The site on this target mixes two kinds of chemistry, and a binder has to satisfy both at once. One part is strongly basic, with Lys21, Arg80, Arg86, Arg93 and Arg103 all within reach and His77 among them. Close by are greasy side chains (Val7, Leu10, Leu17, Leu18) and a few acids (Glu14, Asp106, Glu109). A binder therefore needs acids facing the lysine and arginines, bases facing the acids, and nonpolar side chains that fit between them. The target is the VRR-NUC domain-containing protein from an unclassified Rathayibacter, and the binder is an 89-residue minibinder that uses its first and third helices plus the loop leading into the third. Every structure and every outcome below comes out of a model; none has been measured.

Target sequence: MAAIQQVPNLTVAEYNLLRAKQTTEAGLQREVIARAELRRWMSYHTHDSRRSNPGYPDLHLVHPGAGLSLFLELKTHTGRVRPEQRTWIDALRATGHRAYLVRPLDLFEGTVDHLLDPRNAATWPGETA
Starting binder: DEDDDDDEDMEYFKRIMAILMKALARELRYGASKEDEEEAERLFRRFFELVEEGEDDDDFEEEVDELIDEMLQLIFRLRARRERRRRRR

Here is the predicted structure of the unmutated complex.
């Protein structure tokens, strides 16, 4: 349970991994939304997946000031992408939308902050064309 | 190529493993028993097996979690031994 309290001298990378293992999808969502709101993104999330089409992304972020839209699928550190989620992500990408998978290491190692900075729109990772 | 639907999941798993393999390799250089080296070799082989098998439903996620825990346990055990050795100086 409290394994972190007994670990000697963690590196930053080890610490981030341990945090990632302990991060729930709900916790990840909360952190991503908080960071997005600090950067003036508006957010919508699908809280009850039973009432949504299967696989639709968890989070839609809109930055009115920059004219940007971003879809995020959130997973725990070992959570895999389900086929219906892949279908939606691929379809969104194929129709010109920016859709990404986000996991806890992305939060702790700076990828989320990179995605949420509207000045980085041309360099968004994993997105081509 | 063969696992294109799972490429993003597998890339994330590989990022986790790179962190662990680097940390383990560092600790092994500070002195490890033959038993520790054999355990490390087993864990590395298990990693490559998981990469080759790709995802299965519950088995992949559980096996990845177990592998991460086992690698962390070995790393921390070796580090604790190194820290005790350092204190004696």
């Amino acid at each position: 349970m409290a394994a972190i309290q007994q670990v000697p001298n963690l590196t930053v990378a080890e610490y981030n991994l341990l945090r990632a293992k302990q991060t729930t999808e709900a916790g990840l969502q909360r952190e991503v939304i908080a960071r997005a709101e600090l950067r003036r993104w508006m957010s919508y999330h699908t809280h009850d997946s039973r009432r949504s089409n299967p696989g639709y992304p968890d989070l839609h972020l809109v930055h009115p000031g920059a004219g940007l839209s971003l879809f995020l699928e959130l997973k725990t550190h070992t959570g895999r992408v389900r086929p219906e989620q892949r279908t939606w992500i691929d379809a969104l990408r194929a129709t010109g939308h920016r859709a990404y998978l986000v996991r806890p290491l992305d939060l702790f190692e700076g990828t989320v902050d990179h995605l949420l900075d509207p000045r980085n729109a041309a360099t968004w990772p994993g997105e081509t064309a | 190529d063969e696992d294109d639907d799972d490429d993003e999941d597998m890339e994330y798993f590989k990022r986790i493993m790179a962190i662990l393999m680097k940390a383990l390799a560092r600790e092994l250089r500070y002195g490890a028993s033959k038993e520790d080296e054999e355990e490390a070799e087993r864990l590395f082989r298990r990693f490559f097996e998981l990469v080759e098998e790709g995802e299965d439903d519950d088995d992949f996620e559980e096996e990845v979690d177990e592998l991460i825990d086992e690698m962390l346990q070995l790393i921390f055990r070796l580090r604790a031994r190194r820290e005790r050795r350092r204190r004696r100086r």

The first mutant is p.Ile16Ser + p.Asp65His. Ile16, on the binder's first helix, packs against target Leu17. Asp65, on the third helix, forms a salt bridge with target Lys21 and a hydrogen bond with His77. Entry for the p.Ile16Ser + p.Asp65His variant of this binder. Predicted verdict: badly impaired binder. The model finds no placement it trusts, so there are no new contacts to read. A likely reason is that the pair gives up a greasy contact and a negative charge facing a lysine, but the two losses can't be separated. The working design stays as it was.

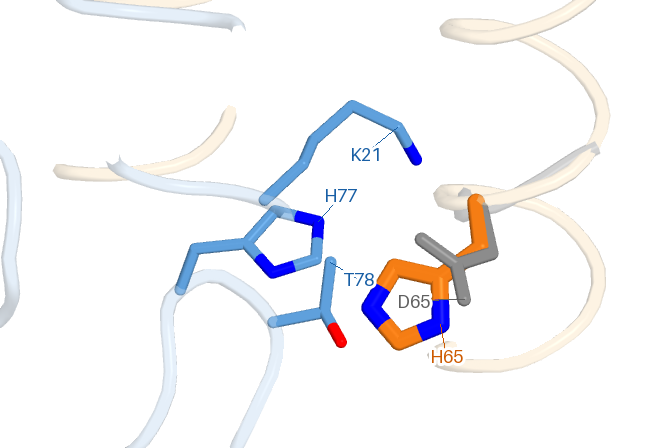
Close-up of p.Asp65His laid onto the earlier design's pose, with the old side chain in gray, the new one in orange and target Lys21, His77 and Thr78 in blue. Here and below, any dashes link polar atoms that lie close in one sampled model; a bond that most other predictions lack is treated as absent in the text.

Next is p.Tyr12Asn + p.Asp57Ser. Tyr12, on the first helix, lies against target His77, Arg103 and Leu105 and hydrogen-bonds to the backbone of Leu105. Asp57, in the loop before the third helix, only just reaches Arg80. The p.Tyr12Asn + p.Asp57Ser mutant — drop; predicted to bind the target far worse. Again the model can't settle on a pose. Asn is smaller and has no aromatic ring, so it probably can't cover what Tyr12 covered. Neither edit is kept.

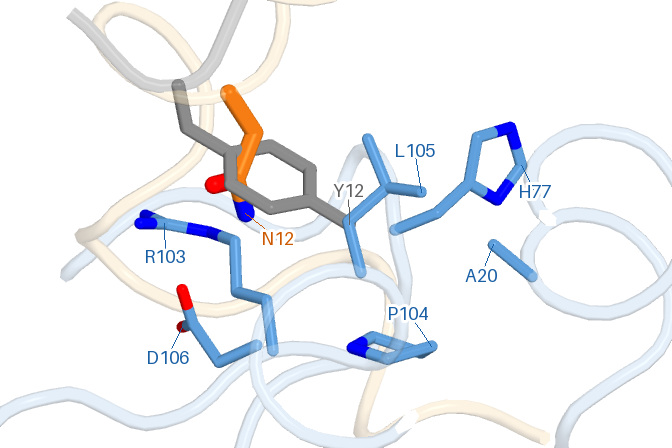
Close-up of p.Tyr12Asn laid onto the earlier design's pose, with target His77, Arg103 and Leu105 among the residues drawn.

The p.Ile68Trp + p.Glu83Ser mutant changes two positions on the third helix. Ile68 packs on target Lys21, and Glu83, near the helix's far end, hydrogen-bonds to Asn9. In this mutant, the bond with the target is predicted to be weaker than in the working design. No reliable pose comes back, so the contacts can't say why. The bulk of Trp and the loss of the Glu83 carboxylate are both candidates. The working design is unchanged.

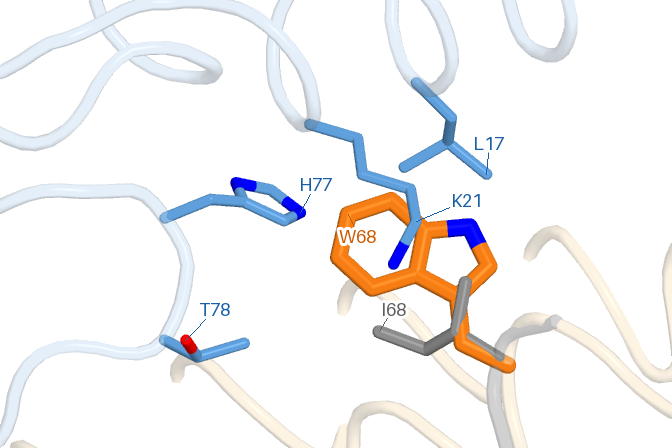
Close-up of p.Ile68Trp, with target Leu17, Lys21, His77 and Thr78 drawn.

In p.Glu11Gln + p.Ala23Ser, both edits are on the first helix. Glu11 has no lasting contact with the target, and Ala23 just grazes target Glu14. Entry for the p.Glu11Gln + p.Ala23Ser variant of this binder. Predicted verdict: improved binder. Ser23 now hydrogen-bonds to Glu14, while Gln11 still touches nothing steadily. The hydroxyl that Ala lacks is the likelier source of the gain, though the edits weren't tested apart. Both are carried forward.

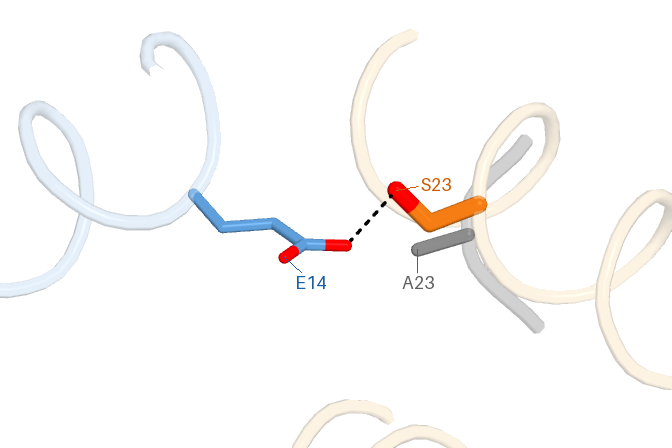
Close-up of p.Ala23Ser beside target Glu14.

Then p.Asp57Gly + p.Leu72Glu. Asp57 is still only brushing Arg80, and Leu72, on the third helix, packs on Lys21. The p.Asp57Gly + p.Leu72Glu mutant — drop; predicted to bind the target far worse. Glu72 does form a salt bridge with Lys21, but Gly57 has no steady contact, and nearby Phe60 and Glu61 lose packing on Arg80 and Thr78. Other contacts appear elsewhere, so the contacts don't really explain so large a fall. Both edits are dropped.

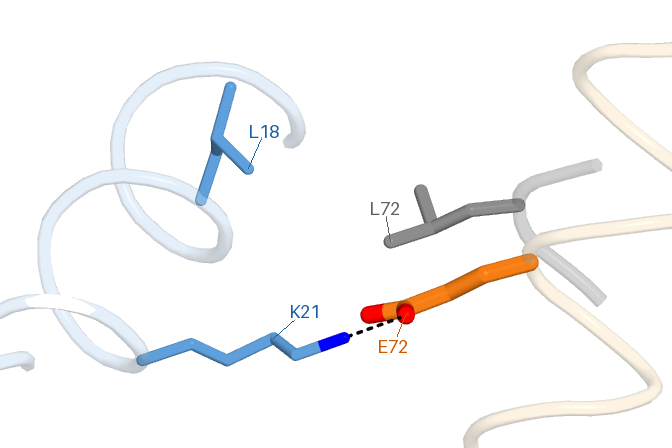
Close-up of p.Leu72Glu, with target Leu18 and Lys21 drawn.

The p.Ile68Glu + p.Ala80Arg mutant returns to position 68, where Ile packs on Lys21. Ala80, further along the same helix, barely meets target Gln6. In this mutant, the bond with the target is predicted to be stronger than in the working design. Glu68 forms a salt bridge with Lys21 and both hydrogen-bonds to and packs on His77. Arg80 of the binder makes only glancing contact with Gln6 and Val7. An acid facing a lysine is a plausible reason, but the pair was tested together. Both edits join the working design.

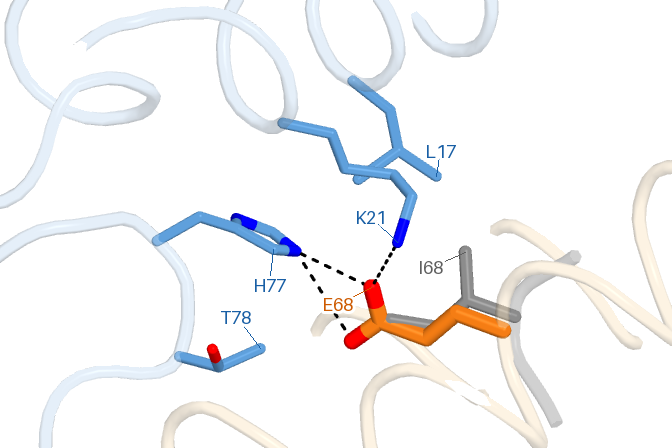
Close-up of p.Ile68Glu, with target Leu17, Lys21, His77 and Thr78 drawn.

Next, p.Asp58Tyr + p.Gln73Arg. Asp58, in the loop, makes slight contact with Arg80 of the target, and Gln73, on the third helix, has no steady partner. Entry for the p.Asp58Tyr + p.Gln73Arg variant of this binder. Predicted verdict: equivalent binder. Neither new side chain holds a lasting contact, which fits two positions that contributed little to begin with. The edits aren't adopted.

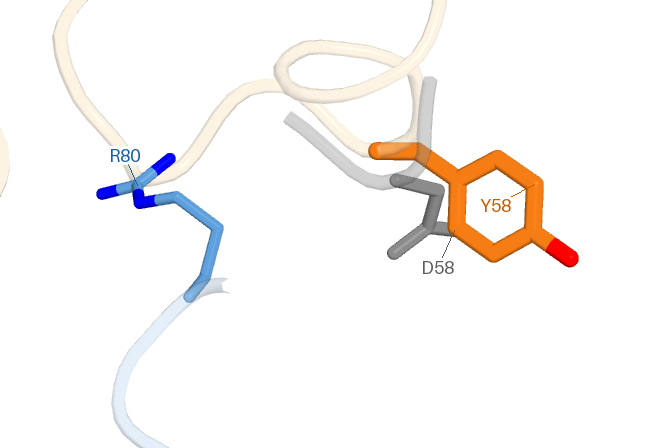
Close-up of p.Asp58Tyr near target Arg80.

The p.Ile16Leu + p.Asp69Pro mutant touches both helices. Ile16 now packs on Leu17 and His77, and Asp69 forms a salt bridge with Lys21. The p.Ile16Leu + p.Asp69Pro mutant — drop; predicted to bind the target far worse. The model gives no pose worth reading. Proline tends to break helices and carries no charge, so it is the likelier culprit, though Leu16 isn't cleared. The working design keeps Ile16 and Asp69.

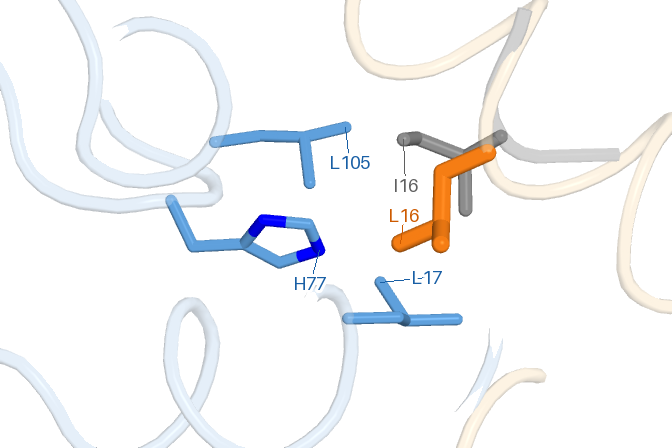
Close-up of p.Ile16Leu laid onto the earlier design's pose, with target Leu17, His77 and Leu105 drawn.

In p.Phe76Trp + p.Arg79Ile, Phe76 packs on target Val7, Leu10 and Leu18. Arg79, one turn along, hydrogen-bonds to the backbone of Asn9 and forms a salt bridge with Glu14. In this mutant, the bond with the target is predicted to be much weaker than in the working design. Trp76 and Ile79 both end up packing on Pro8. Binder Arg26 picks up a salt bridge with Glu14, which evidently doesn't make up the difference. Ile can't replace Arg79's charge or hydrogen bond, a probable part of the loss. Neither edit stays.

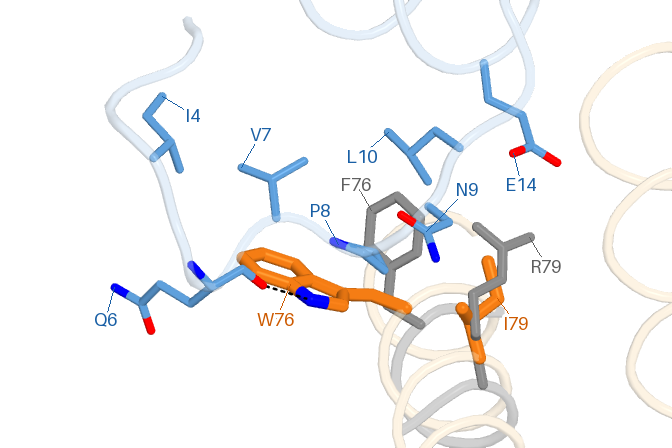
Close-up of p.Phe76Trp + p.Arg79Ile, with target Val7, Pro8, Asn9, Leu10 and Glu14 among the residues drawn.

The p.Glu68Gln + p.Asp69Glu mutant alters two neighbouring acids. Glu68 holds Lys21 and His77, and Asp69 holds Lys21. Entry for the p.Glu68Gln + p.Asp69Glu variant of this binder. Predicted verdict: equivalent binder. Gln68 keeps the hydrogen bond to His77 but loses the salt bridge, while Glu69 keeps its own pairing with Lys21. One acid still facing the lysine may be why little changes. The working design keeps Glu68 and Asp69.

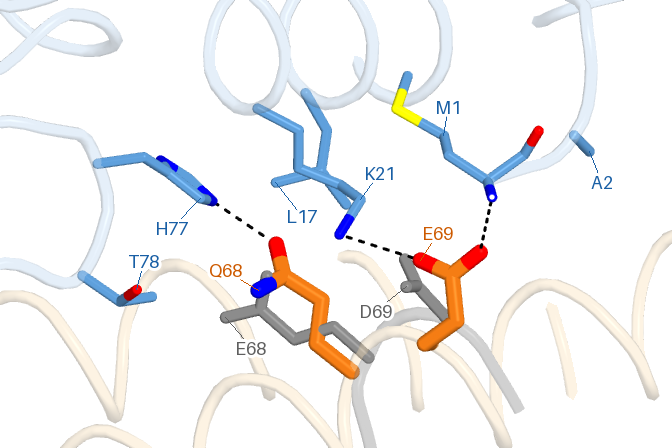
Close-up of p.Glu68Gln + p.Asp69Glu, with target Lys21 and His77 among the residues drawn.

Now p.Ile16Val + p.Glu55Ser. Ile16 packs on Leu17 and His77, and Glu55, in the loop, uses its backbone to hydrogen-bond to Arg80. The p.Ile16Val + p.Glu55Ser mutant — keeper; predicted to bind the target better. Val16 and Ser55 make the same contacts as the residues they replace, so the contacts don't explain the gain. Both edits go into the working design.

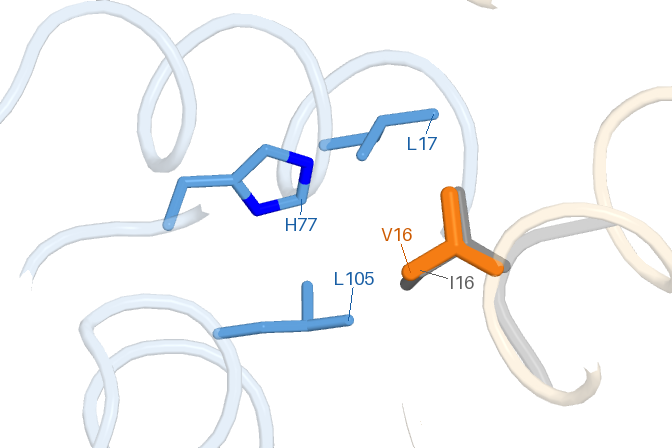
Close-up of p.Ile16Val, with target Leu17, His77 and Leu105 drawn.

The p.Leu20Phe + p.Asp69Met mutant pairs a first-helix residue that packs on Leu17 with the acid that bridges to Lys21. In this mutant, the bond with the target is predicted to be weaker than in the working design. Phe20 still packs on Leu17, and Met69 lies against Lys21 but can't pair with its charge, which is the likelier cost. Leu72 also loses its packing on Lys21. Neither edit is taken up.

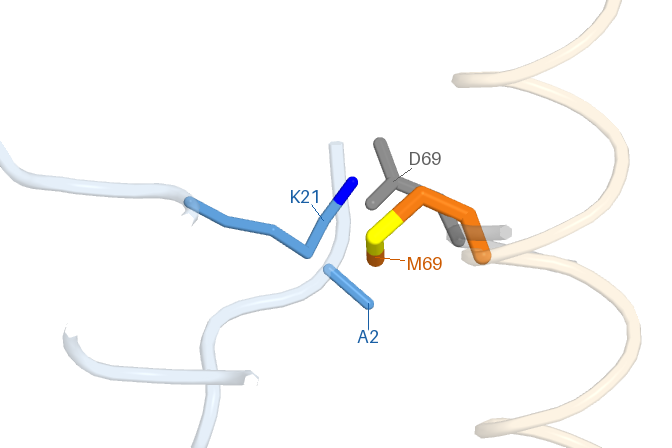
Close-up of p.Asp69Met, with target Ala2 and Lys21 drawn.

In p.Glu68Ala + p.Phe76Ile, Glu68 brings its salt bridge to Lys21 and its contacts with His77, and Phe76 its packing on Val7, Leu10 and Leu18. Entry for the p.Glu68Ala + p.Phe76Ile variant of this binder. Predicted verdict: impaired binder. Ala68 has no steady contact, and Ile76 packs only on Leu10. Ala has neither charge nor hydrogen-bonding side chain, so position 68 may matter here, but the smaller residue at 76 could too. The working design doesn't change.

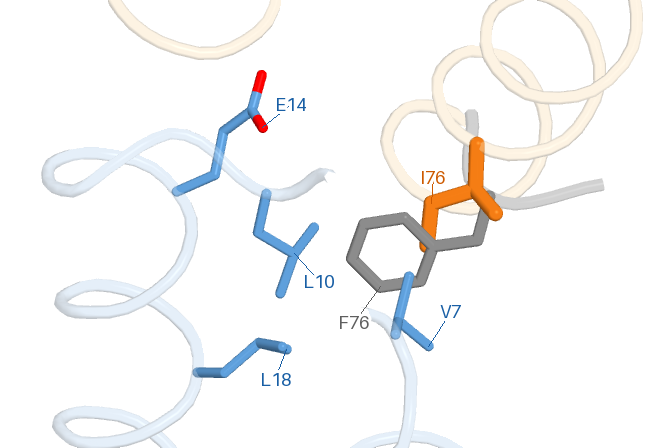
Close-up of p.Phe76Ile, with target Val7, Leu10, Glu14 and Leu18 drawn.

The p.Asp57Tyr + p.Phe76Gly mutant removes the ring at 76 altogether. Asp57 now hydrogen-bonds to Arg80 through its backbone, and Phe76 packs as before. The p.Asp57Tyr + p.Phe76Gly mutant — no gain, no loss, by prediction. Tyr57 and Gly76 make only marginal contacts, while Arg79 adds a hydrogen bond to the backbone of Pro8. That may offset some of the lost packing, but the contacts alone wouldn't have suggested a tie. The design keeps Asp57 and Phe76.

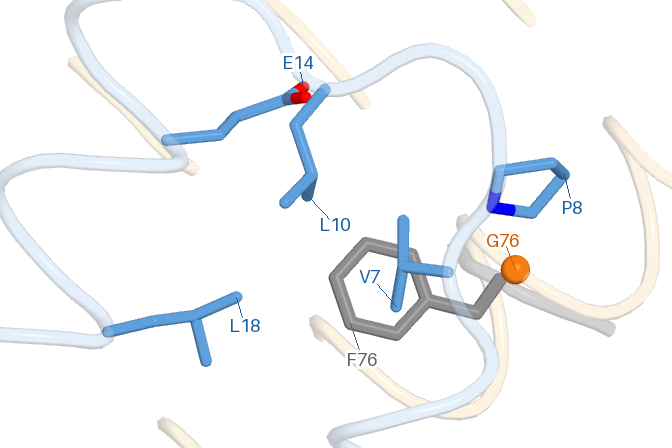
Close-up of p.Phe76Gly, with target Val7, Pro8, Leu10, Glu14 and Leu18 drawn.

Next comes p.Asp57Asn + p.Phe60Leu. Asp57 offers that backbone hydrogen bond to Arg80, and Phe60, at the start of the third helix, grazes the same arginine. In this mutant, the bond with the target is predicted to be about as strong as in the working design. Asn57 and Leu60 both touch Arg80 lightly. Ser55's backbone hydrogen bond and Glu61's salt bridge to Arg80 also disappear, so these contacts may be partly dispensable. Neither edit is carried forward.

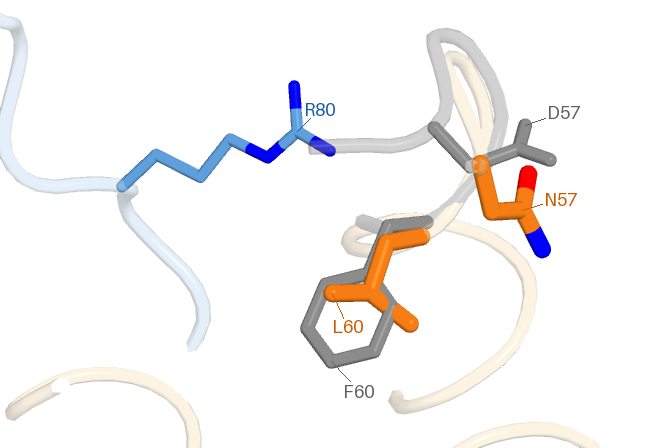
Close-up of p.Asp57Asn + p.Phe60Leu around target Arg80.

The p.Tyr12Leu + p.Asp56Asn mutant tests position 12 again. Tyr12 hydrogen-bonds to His77 and packs on His77, Arg103 and Leu105, and Asp56 in the loop gives a backbone hydrogen bond to Arg80. Entry for the p.Tyr12Leu + p.Asp56Asn variant of this binder. Predicted verdict: impaired binder. Leu12 packs only on Arg103, while Asn56 keeps its backbone contact. Leu has no hydroxyl or ring, so the loss more likely comes from position 12. Tyr12 and Asp56 remain.

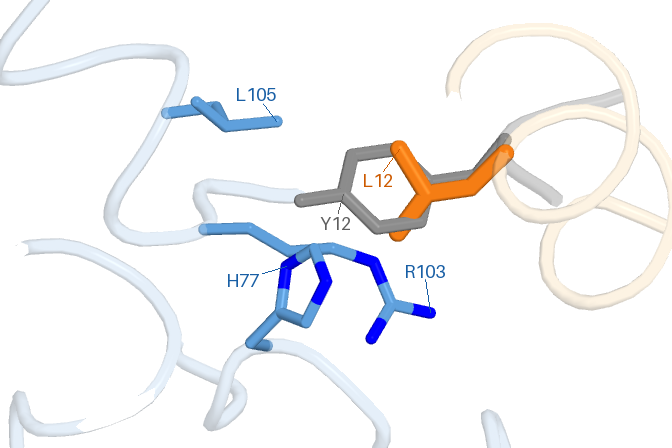
Close-up of p.Tyr12Leu, with target His77, Arg103 and Leu105 drawn.

Then p.Asp69Tyr + p.Arg79His. Asp69 bridges to Lys21, and Arg79 bridges to Glu14 and hydrogen-bonds to the backbone of Asn9. The p.Asp69Tyr + p.Arg79His mutant — drop; predicted to bind the target far worse. Tyr69 finds no steady contact, and His79 packs on Val7 and Asn9 without restoring either polar link. Losing two charge pairs at once is a reasonable explanation, with no way to divide the blame. Both edits are discarded.

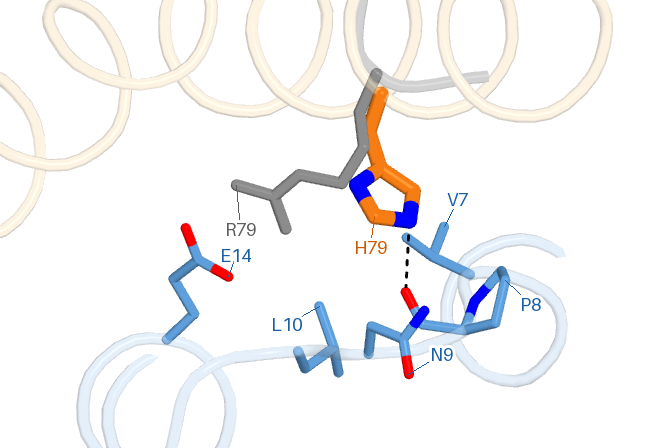
Close-up of p.Arg79His, with target Val7, Pro8, Asn9, Leu10 and Glu14 drawn.

That leaves the p.Ile16Val + p.Glu55Ser mutant as the best design overall. It also carries p.Glu11Gln + p.Ala23Ser and p.Ile68Glu + p.Ala80Arg, and it is predicted to bind far better than the starting binder.

Best design: DEDDDDDEDMQYFKRVMAILMKSLARELRYGASKEDEEEAERLFRRFFELVEEGSDDDDFEEEVDELEDEMLQLIFRLRRRRERRRRRR

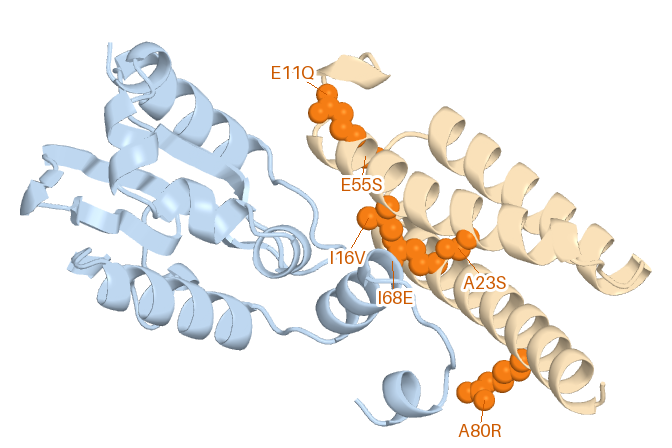
The whole final complex, with the target in pale blue, the binder in pale orange and the side chains that differ from the start shown as orange spheres.

So what does this target want? The predictions favor acids on the binder's third helix facing Lys21. At 69, Asp or Glu holds up, while Pro, Met and Tyr all appear in weaker mutants, each with a second edit. Asp65 looks similar on thinner evidence. At 68, Glu is favored and Gln is tolerated beside Glu69; Ala and Trp both appear in losing pairs. At 79, keep Arg for Glu14 and the Asn9 backbone, since Ile and His each came with a large predicted loss.

On the first helix, position 12 wants Tyr, which can pack and hydrogen-bond around His77, Arg103 and Leu105; Asn and Leu both fared worse in company. Position 16 suits a compact, branched, greasy residue such as Val or Ile, with Ser and Leu doubtful. Ser at 23 is a sensible polar partner for Glu14.

Some positions are looser than they look. Phe76 packs well, yet Gly there cost nothing in its pair, so don't treat the ring as essential. The loop at 55 to 57 meets Arg80 largely through its backbone, and 57 accepts Tyr or Asn, though Ser and Gly there sat in failing pairs. Above all, avoid proline within the third helix, and avoid trading away the charges that face Lys21 and Glu14. A new salt bridge isn't a guarantee either: Glu72 made one with Lys21, and its mutant was still predicted to be far worse.